# Substitutions in a minibinder against an OmpR/PhoB-type domain

The target was an OmpR/PhoB-type domain-containing protein from Colwelliaceae.

Target sequence: MLTKEQQLPVDKLLIAQVELSFLNRSVIFLEQPISTTGLEFNLLALLMNHAGSLVIREVIAERIFQRKLAHCDKSINSHMANLRKKLLVISKRTVIKTVKGRGYIFLKP

Starting binder: SRREELRRLRASLLEPFRELVYGEGGLSPEERTRRVREAVAELARVSPYEALRSLYFFRAVLKHYGGSEALRALIDRFIAEVKRAQQ

Predicted complex (target, then binder):
């Protein structure tokens, strides 16, 4: 149990300098706001939920697109590329690693 | 609109979840658990997908900020309950 001075912010998730706000659905990276689509926010949230671990494309298809992978392959690629580009504007540090043919990893420093 | 309703229902999870995590009210553990379950169920009736997203977000918060194993297991139970309701 946490003390009152150390109560966790139940509406925020901060990992590797990427902060998500649950209520506002906003993203901040290295203290700079990033404008994301709803799908980009959801993709980032899913990967951060599993930070350091591979999230396979089938899981992304199910949880983000509510479809089998065969029906959303190109959408996964497109949205992930757009999300990664937005992160790269702020820092050259690799935040999301692609594991070819398998999925993606949100990297912890 | 549907988007406004979903935002309101998502927001309604925060106080019950905060109460569950910090346990500062006069409610029993069972009552705190019931409040979260009921708020999740209401969101799930409109969108099971948004209910699951919310629960996964809360699970990530607990994992990375040091929530107890008991709390994380309880969130996993709520996730299972939402998934079973979709069958």
């Amino acid at each position: 149990m946490l003390t009152k001075e150390q109560q966790l912010p139940v509406d925020k998730l901060l990992i590797a300098q990427v902060e998500l706000s649950f209520l506002n659905r906003s993203v901040i990276f290295l203290e700079q706001p990033i404008s994301t689509t709803g799908l980009e926010f959801n993709l980032l949230a899913l990967l951060m939920n599993h930070a350091g671990s591979l999230v396979i494309r089938e899981v992304i298809a199910e949880r983000i697109f509510q479809r089998k992978l065969a029906h959303c392959d190109k959408s996964i690629n497109s949205h992930m590329a757009n999300l990664r580009k937005k992160l790269l504007v702020i820092s050259k540090r690799t935040v999301i690693k692609t594991v070819k043919g398998r999925g993606y990893i949100f990297l912890k420093p | 609109s549907r988007r406004e309703e979903l935002r309101r229902l998502r927001a309604s999870l925060l106080e019950p979840f905060r109460e569950l995590v910090y346990g500062e009210g006069g409610l029993s553990p069972e009552e705190r658990t019931r409040r979260v379950r009921e708020a999740v169920a209401e969101l799930a009736r409109v969108s099971p997908y948004e209910a699951l997203r919310s629960l996964y977000f809360f699970r990530a918060v607990l994992k990375h900020y040091g929530g107890s194993e008991a709390l994380r297991a309880l969130i996993d139970r709520f996730i299972a309950e939402v998934k079973r309701a979709q069958q």

Every verdict on binding here came from assessing predicted interfaces, so both structures and outcomes were computed rather than measured.

## Arg18→His + Tyr56→Gln

With Arg18→His + Tyr56→Gln, the modelled interface deteriorated sharply. In the starting binder, Arg18 on helix 1 hydrogen-bonded to target Gln7, and Tyr56 on helix 3 rested against target Arg63. The mutant could not be placed reliably. Either smaller side chain may have fallen short of its partner, but their effects could not be separated.

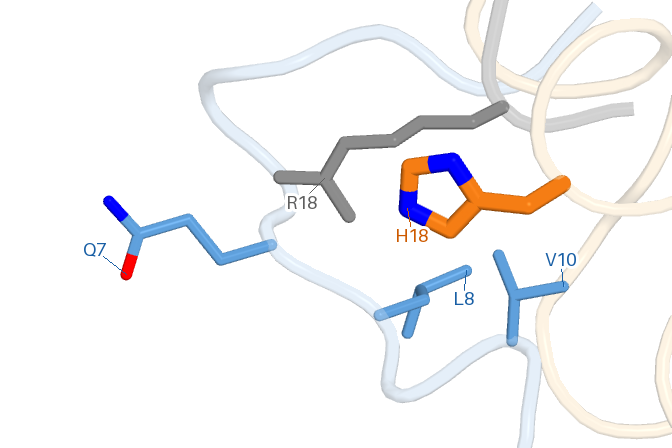
Arg18→His near target Gln7, Leu8 and Val10, with the old side chain gray, the new one orange and target residues blue. Throughout, dashed lines are the polar contacts of just the one model drawn; the text goes by what most predictions agree on, which may be fewer bonds.

## Tyr49→Gln + His64→Val

Tyr49→Gln + His64→Val was expected to give a much weaker binder than the start. On helix 3, Tyr49 had touched target Gln66, while His64 lay against Leu13 and Ile15 on a target strand. No dependable binding arrangement emerged. Losing either ring could have cost packing surface.

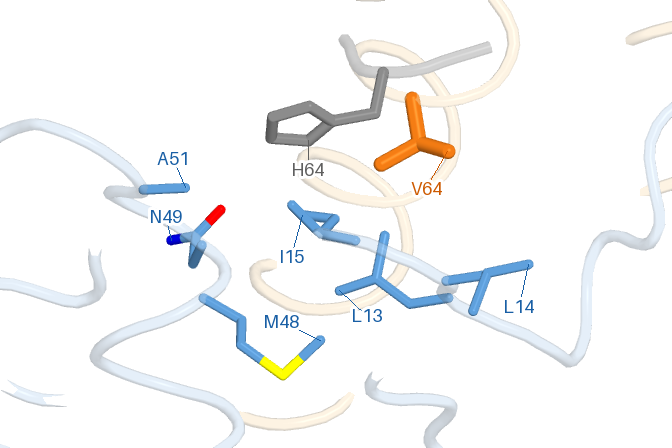
His64→Val, overlaid on the earlier pose, near target Leu13, Ile15 and Asn49.

## Arg10→Glu

Arg10→Glu made the modelled interface far worse. Binder Arg10, on helix 1, had leaned on target Phe22 close to target Arg25, so reversing its charge might have relieved repulsion. Instead, the binder's position became uncertain. Arginine's long side chain may have contributed more against Phe22 than its charge cost.

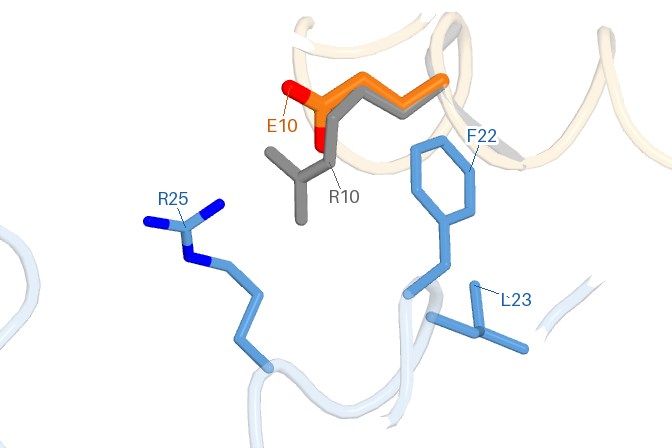
Arg10→Glu, overlaid on the earlier pose, near target Phe22, Leu23 and Arg25.

## Glu24→Leu

A much weaker binder was predicted for Glu24→Leu. Glu24, in a binder loop, had hydrogen-bonded to target Gln7, which a leucine side chain cannot do. With no trustworthy complex to inspect, it was unclear whether that bond mattered or the loop simply suited a polar residue.

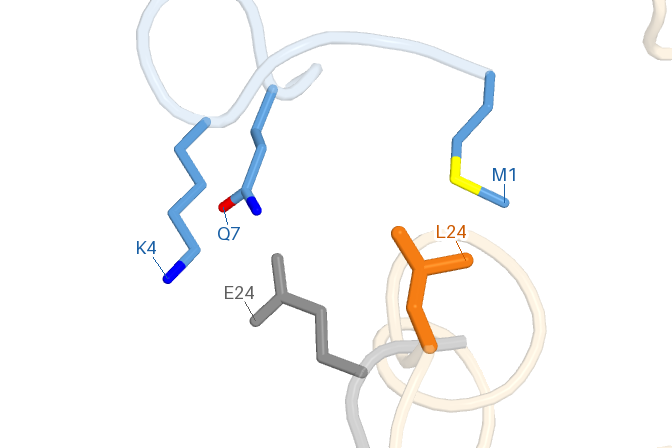
Glu24→Leu, overlaid on the earlier pose, near target Met1, Lys4 and Gln7.

## Phe57→Glu

The modelled interface deteriorated severely with Phe57→Glu. From helix 3, the binder's ring had nestled among target Asp11, Lys12, Leu13, Leu20 and Phe22. Burying a carboxylate in this largely hydrophobic patch would probably be costly, and the mutant found no convincing fit.

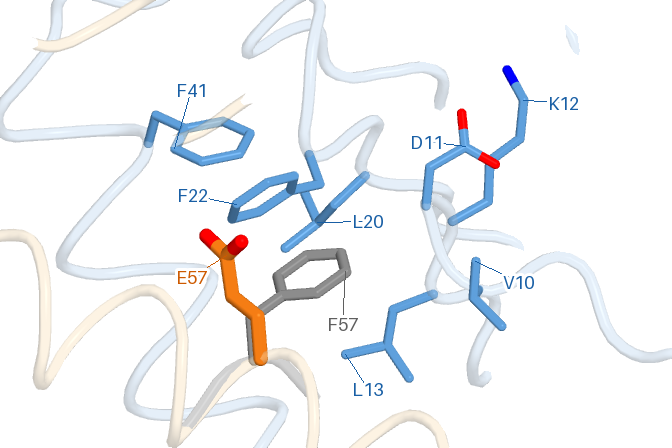
Phe57→Glu, overlaid on the earlier pose, among target Asp11, Lys12, Leu13, Leu20 and Phe22.

## Glu24→Arg + Ser54→Ala

Glu24→Arg + Ser54→Ala left the modelled interface about as good as before, and neither substitution was kept. Ala54 on helix 3 touched target Phe22 as serine had, while Arg24 had no consistent partner. Binder positions 18 and 24 both lost their hydrogen bonds to target Gln7, and binder Arg10 gained packing against target Arg25. Barring compensation, Glu24's bond looked dispensable, so its loss alone was an unlikely explanation for the leucine result.

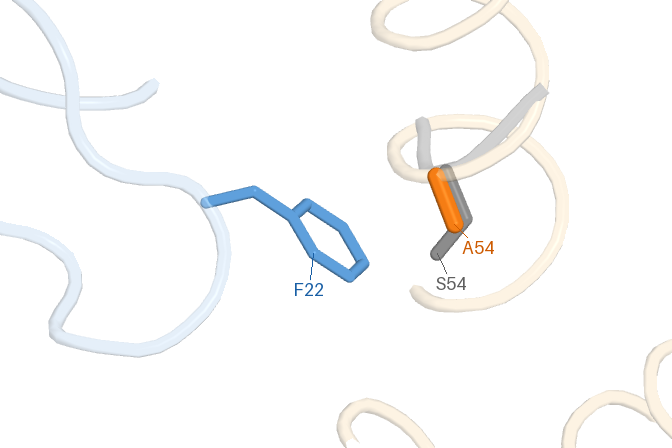
Ser54→Ala beside target Phe22.

## Phe57→Ile

Phe57→Ile was expected to weaken binding greatly, and the start remained the working design. Isoleucine preserved hydrophobic character opposite target Leu13, Leu20 and Phe22, yet no reliable complex resulted. Together with the glutamate mutant, this suggested that the patch needed the reach and flat shape of a ring.

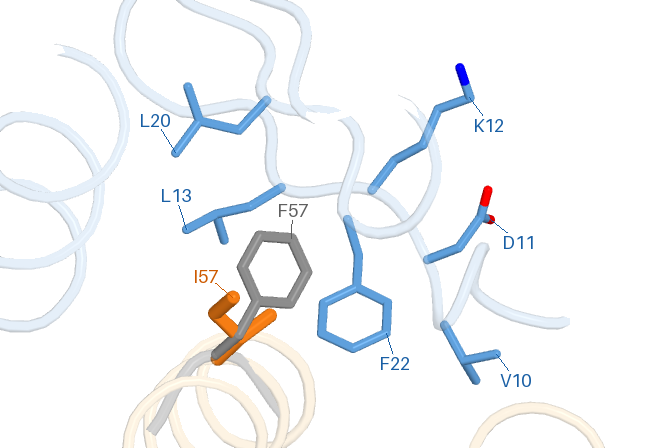
Phe57→Ile, overlaid on the earlier pose, among target Leu13, Leu20 and Phe22.

## Leu14→Phe

With Leu14→Phe, the modelled interface improved, and this mutant became the working design. On helix 1, leucine had contacted target Asp11, Phe22 and Leu23. Phenylalanine retained these and also reached target Val10, plausibly covering the surface more fully.

Other contacts shifted too. Binder Arg53 and Tyr65 gained hydrogen bonds to the target backbone at Arg63 and Lys12, respectively, and binder Val61 met target Leu13. Meanwhile, binder Tyr22 stopped packing against target Leu8, and binder Ser54 and Phe58 came away from target Phe22.

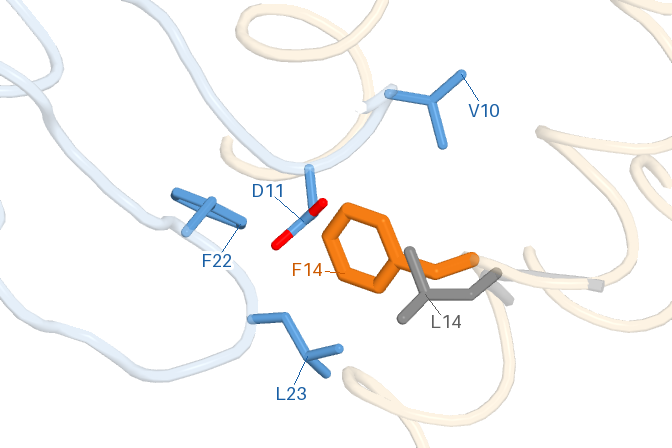
Leu14→Phe near target Val10, Asp11, Phe22 and Leu23.

## Tyr56→Asn

Adding Tyr56→Asn caused a large deterioration in the modelled interface. The binder's tyrosine had lain against target Arg63, and without it the placement was unreliable. Aromatic rings pair well with arginine, and a short amide probably could not replace that surface. The same loss may have hurt the earlier mutant containing Tyr56→Gln.

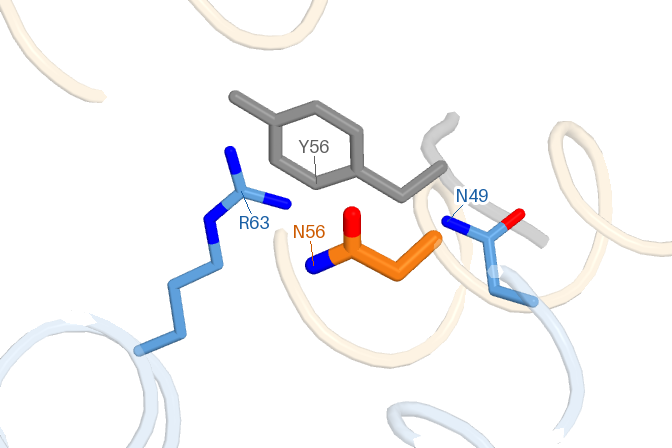
Tyr56→Asn near target Asn49 and Arg63.

## Gly23→Glu

Predicted binding was essentially unchanged by Gly23→Glu, which was not carried forward. This binder loop glycine had only grazed target Met1, and glutamate found no lasting partner, consistent with a peripheral position. Binder Tyr65 lost its hydrogen bond to the backbone of target Leu14 without an evident penalty.

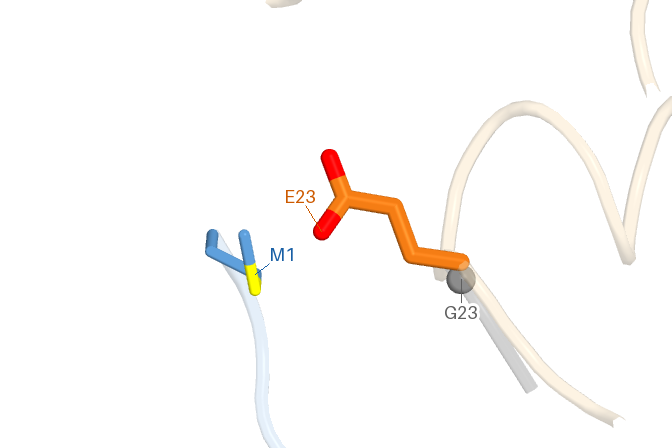
Gly23→Glu near target Met1.

## Arg53→Gln

Arg53→Gln was expected to give a stronger binder and joined Phe14 in the working design. Like arginine, this helix 3 glutamine touched target Asn42 and hydrogen-bonded to the backbone of target Arg63. Binder Tyr49 gained a hydrogen bond to target Asn42, and binder Arg10 and Tyr22 settled against target Arg25 and Val10, respectively, although binder Val61 left target Leu13. Glutamine may have helped by preserving the local contacts while removing positive charge near a target arginine.

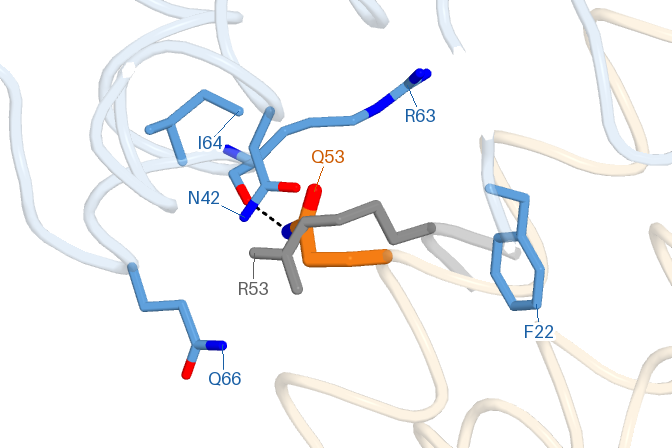
Arg53→Gln near target Asn42, Arg63, Ile64 and Gln66.

## Phe14→Tyr + Ala60→Ser

The modelled interface improved with Phe14→Tyr + Ala60→Ser, and both entered the working design. Tyr14 contacted target Val10, Asp11 and Leu23, just as Phe14 did by this stage. Ser60 on helix 3 kept alanine's contact with target Asn49 and added a hydrogen bond to it. Elsewhere, binder Arg10 bonded to the backbone of target Phe22, and binder Glu50 formed a salt bridge with target Arg25. Serine's hydroxyl offered a plausible explanation, but neither substitution was tested alone.

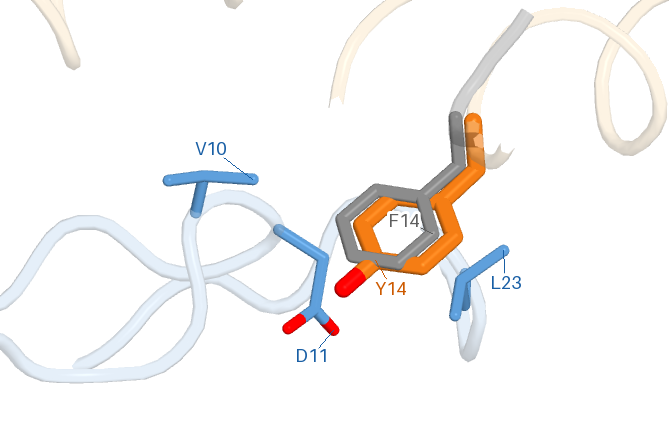
Phe14→Tyr near target Val10, Asp11 and Leu23.

## Phe57→Arg

Phe57→Arg produced a steep drop in predicted binding. In the working design, the ring touched target Phe41 as well as its original partners, whereas the mutant had no credible docked position. Arginine had ample length, but probably brought a charge into surroundings better suited to a nonpolar ring.

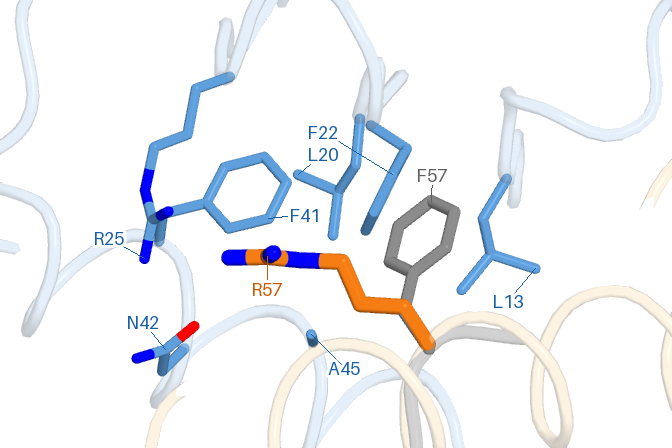
Phe57→Arg, overlaid on the earlier pose, among target Leu13, Leu20, Phe22 and Phe41.

## Tyr14→Glu

The Tyr14→Glu mutant was expected to be a weaker binder. Glutamate still touched target Val10 and Leu23, but replaced packing against target Asp11 with a nearby like charge. Repulsion and the missing ring likely outweighed a regained hydrogen bond between binder Glu24 and target Gln7.

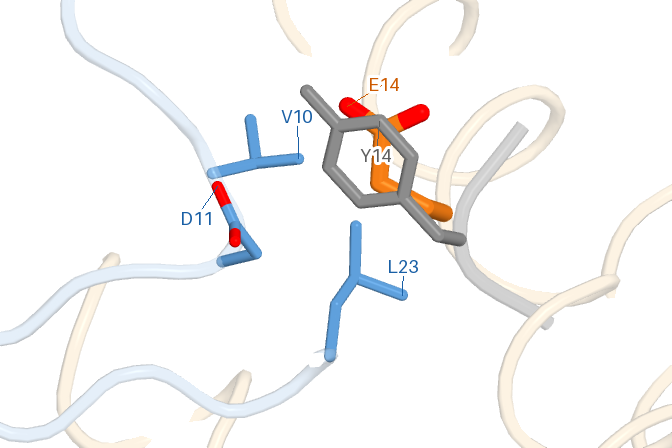
Tyr14→Glu near target Val10, Asp11 and Leu23.

## Arg10→Met + Tyr49→Arg

Under Arg10→Met + Tyr49→Arg, the modelled interface deteriorated drastically. Binder Arg10 had contacted target Phe22 and Arg25 and bonded to the Phe22 backbone. Binder Tyr49 had hydrogen-bonded to target Asn42 and the Ile64 backbone while resting on Ile64 and Gln66. Methionine cannot donate arginine's side-chain hydrogen bonds, and Arg49 traded a ring for a charge. Either could have contributed, and the predicted complex was too uncertain to show more.

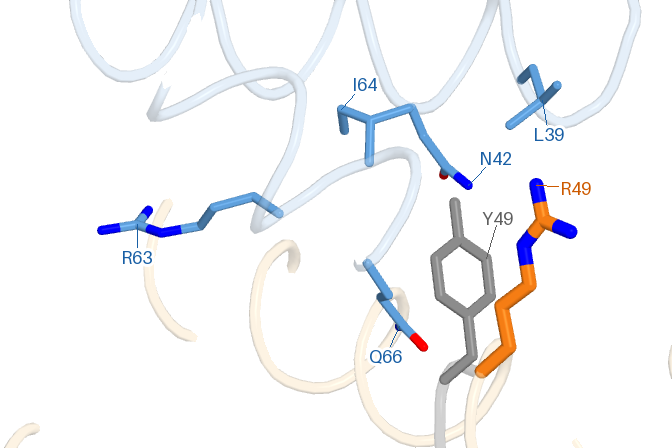
Tyr49→Arg near target Asn42, Arg63, Ile64 and Gln66.

## His64→Asn

His64→Asn weakened predicted binding. The binder's asparagine stayed against target Leu13 and Ile15, but lost histidine's packing with target Asn49 and its hydrogen bonds to the backbone of Met48 and Asn49. The shorter side chain apparently could not bridge the target's strand and helix.

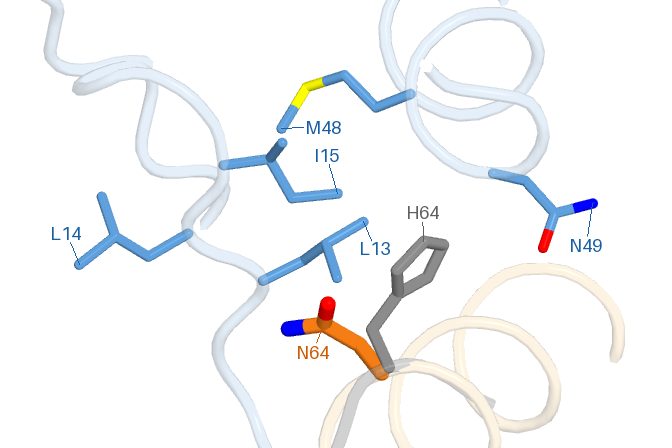
His64→Asn near target Leu13, Ile15, Met48 and Asn49.

## Phe58→Ala

With Phe58→Ala, the modelled interface deteriorated, so the working design stood. Phe58 on helix 3 was by then back against target Phe22, whereas alanine made no persistent contact. Binder Arg10 also lost its bond to that residue's backbone, and binder Glu50 its salt bridge to target Arg25. The ring may therefore have supported the surrounding interactions.

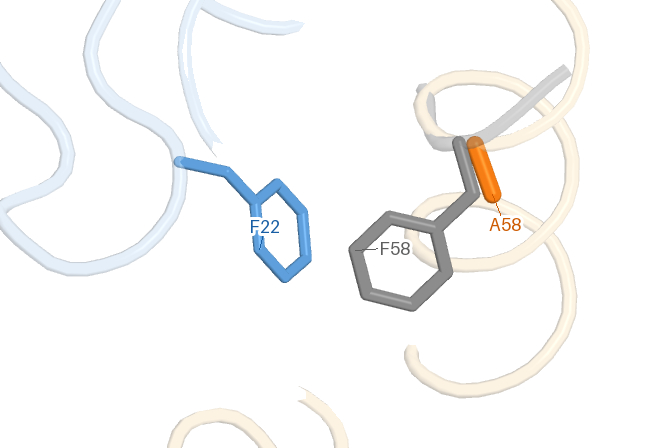
Phe58→Ala beside target Phe22.

## Leu14→Tyr + Arg53→Gln + Ala60→Ser

The best design overall carried Leu14→Tyr + Arg53→Gln + Ala60→Ser. Its interface was confidently predicted, and it was expected to be a far stronger binder than the start.

Final binder: SRREELRRLRASLYEPFRELVYGEGGLSPEERTRRVREAVAELARVSPYEALQSLYFFRSVLKHYGGSEALRALIDRFIAEVKRAQQ

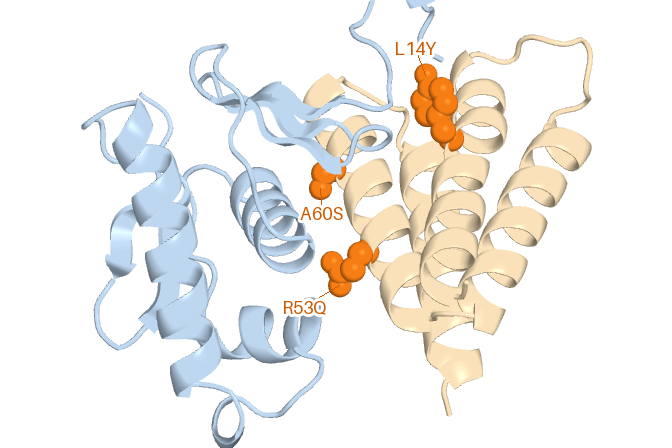
The whole final complex, with the target pale blue, the binder pale orange and side chains that differ from the start as orange spheres.

The predictions favored a binder face rich in rings. Phe57 suited the hydrophobic patch around target Leu13, Leu20, Phe22 and Phe41, with binder Phe58 beside it. Binder position 14 did best with Phe or Tyr over target Val10 and Leu23, Tyr56 suited target Arg63, and His64 linked the target's strand to its Met48 and Asn49 backbone.

Among the binder's polar contacts, the models preferred neutral Gln to Arg at position 53, and Arg to Glu at position 10. Tyr49 and Ser60 supplied hydrogen bonds to target Asn42 and Asn49, although their individual value was never isolated.

The predictions argued against charged or branched aliphatic residues at binder position 57, acids at 10 or 14, smaller side chains at 56, 58 or 64, and leucine at loop position 24.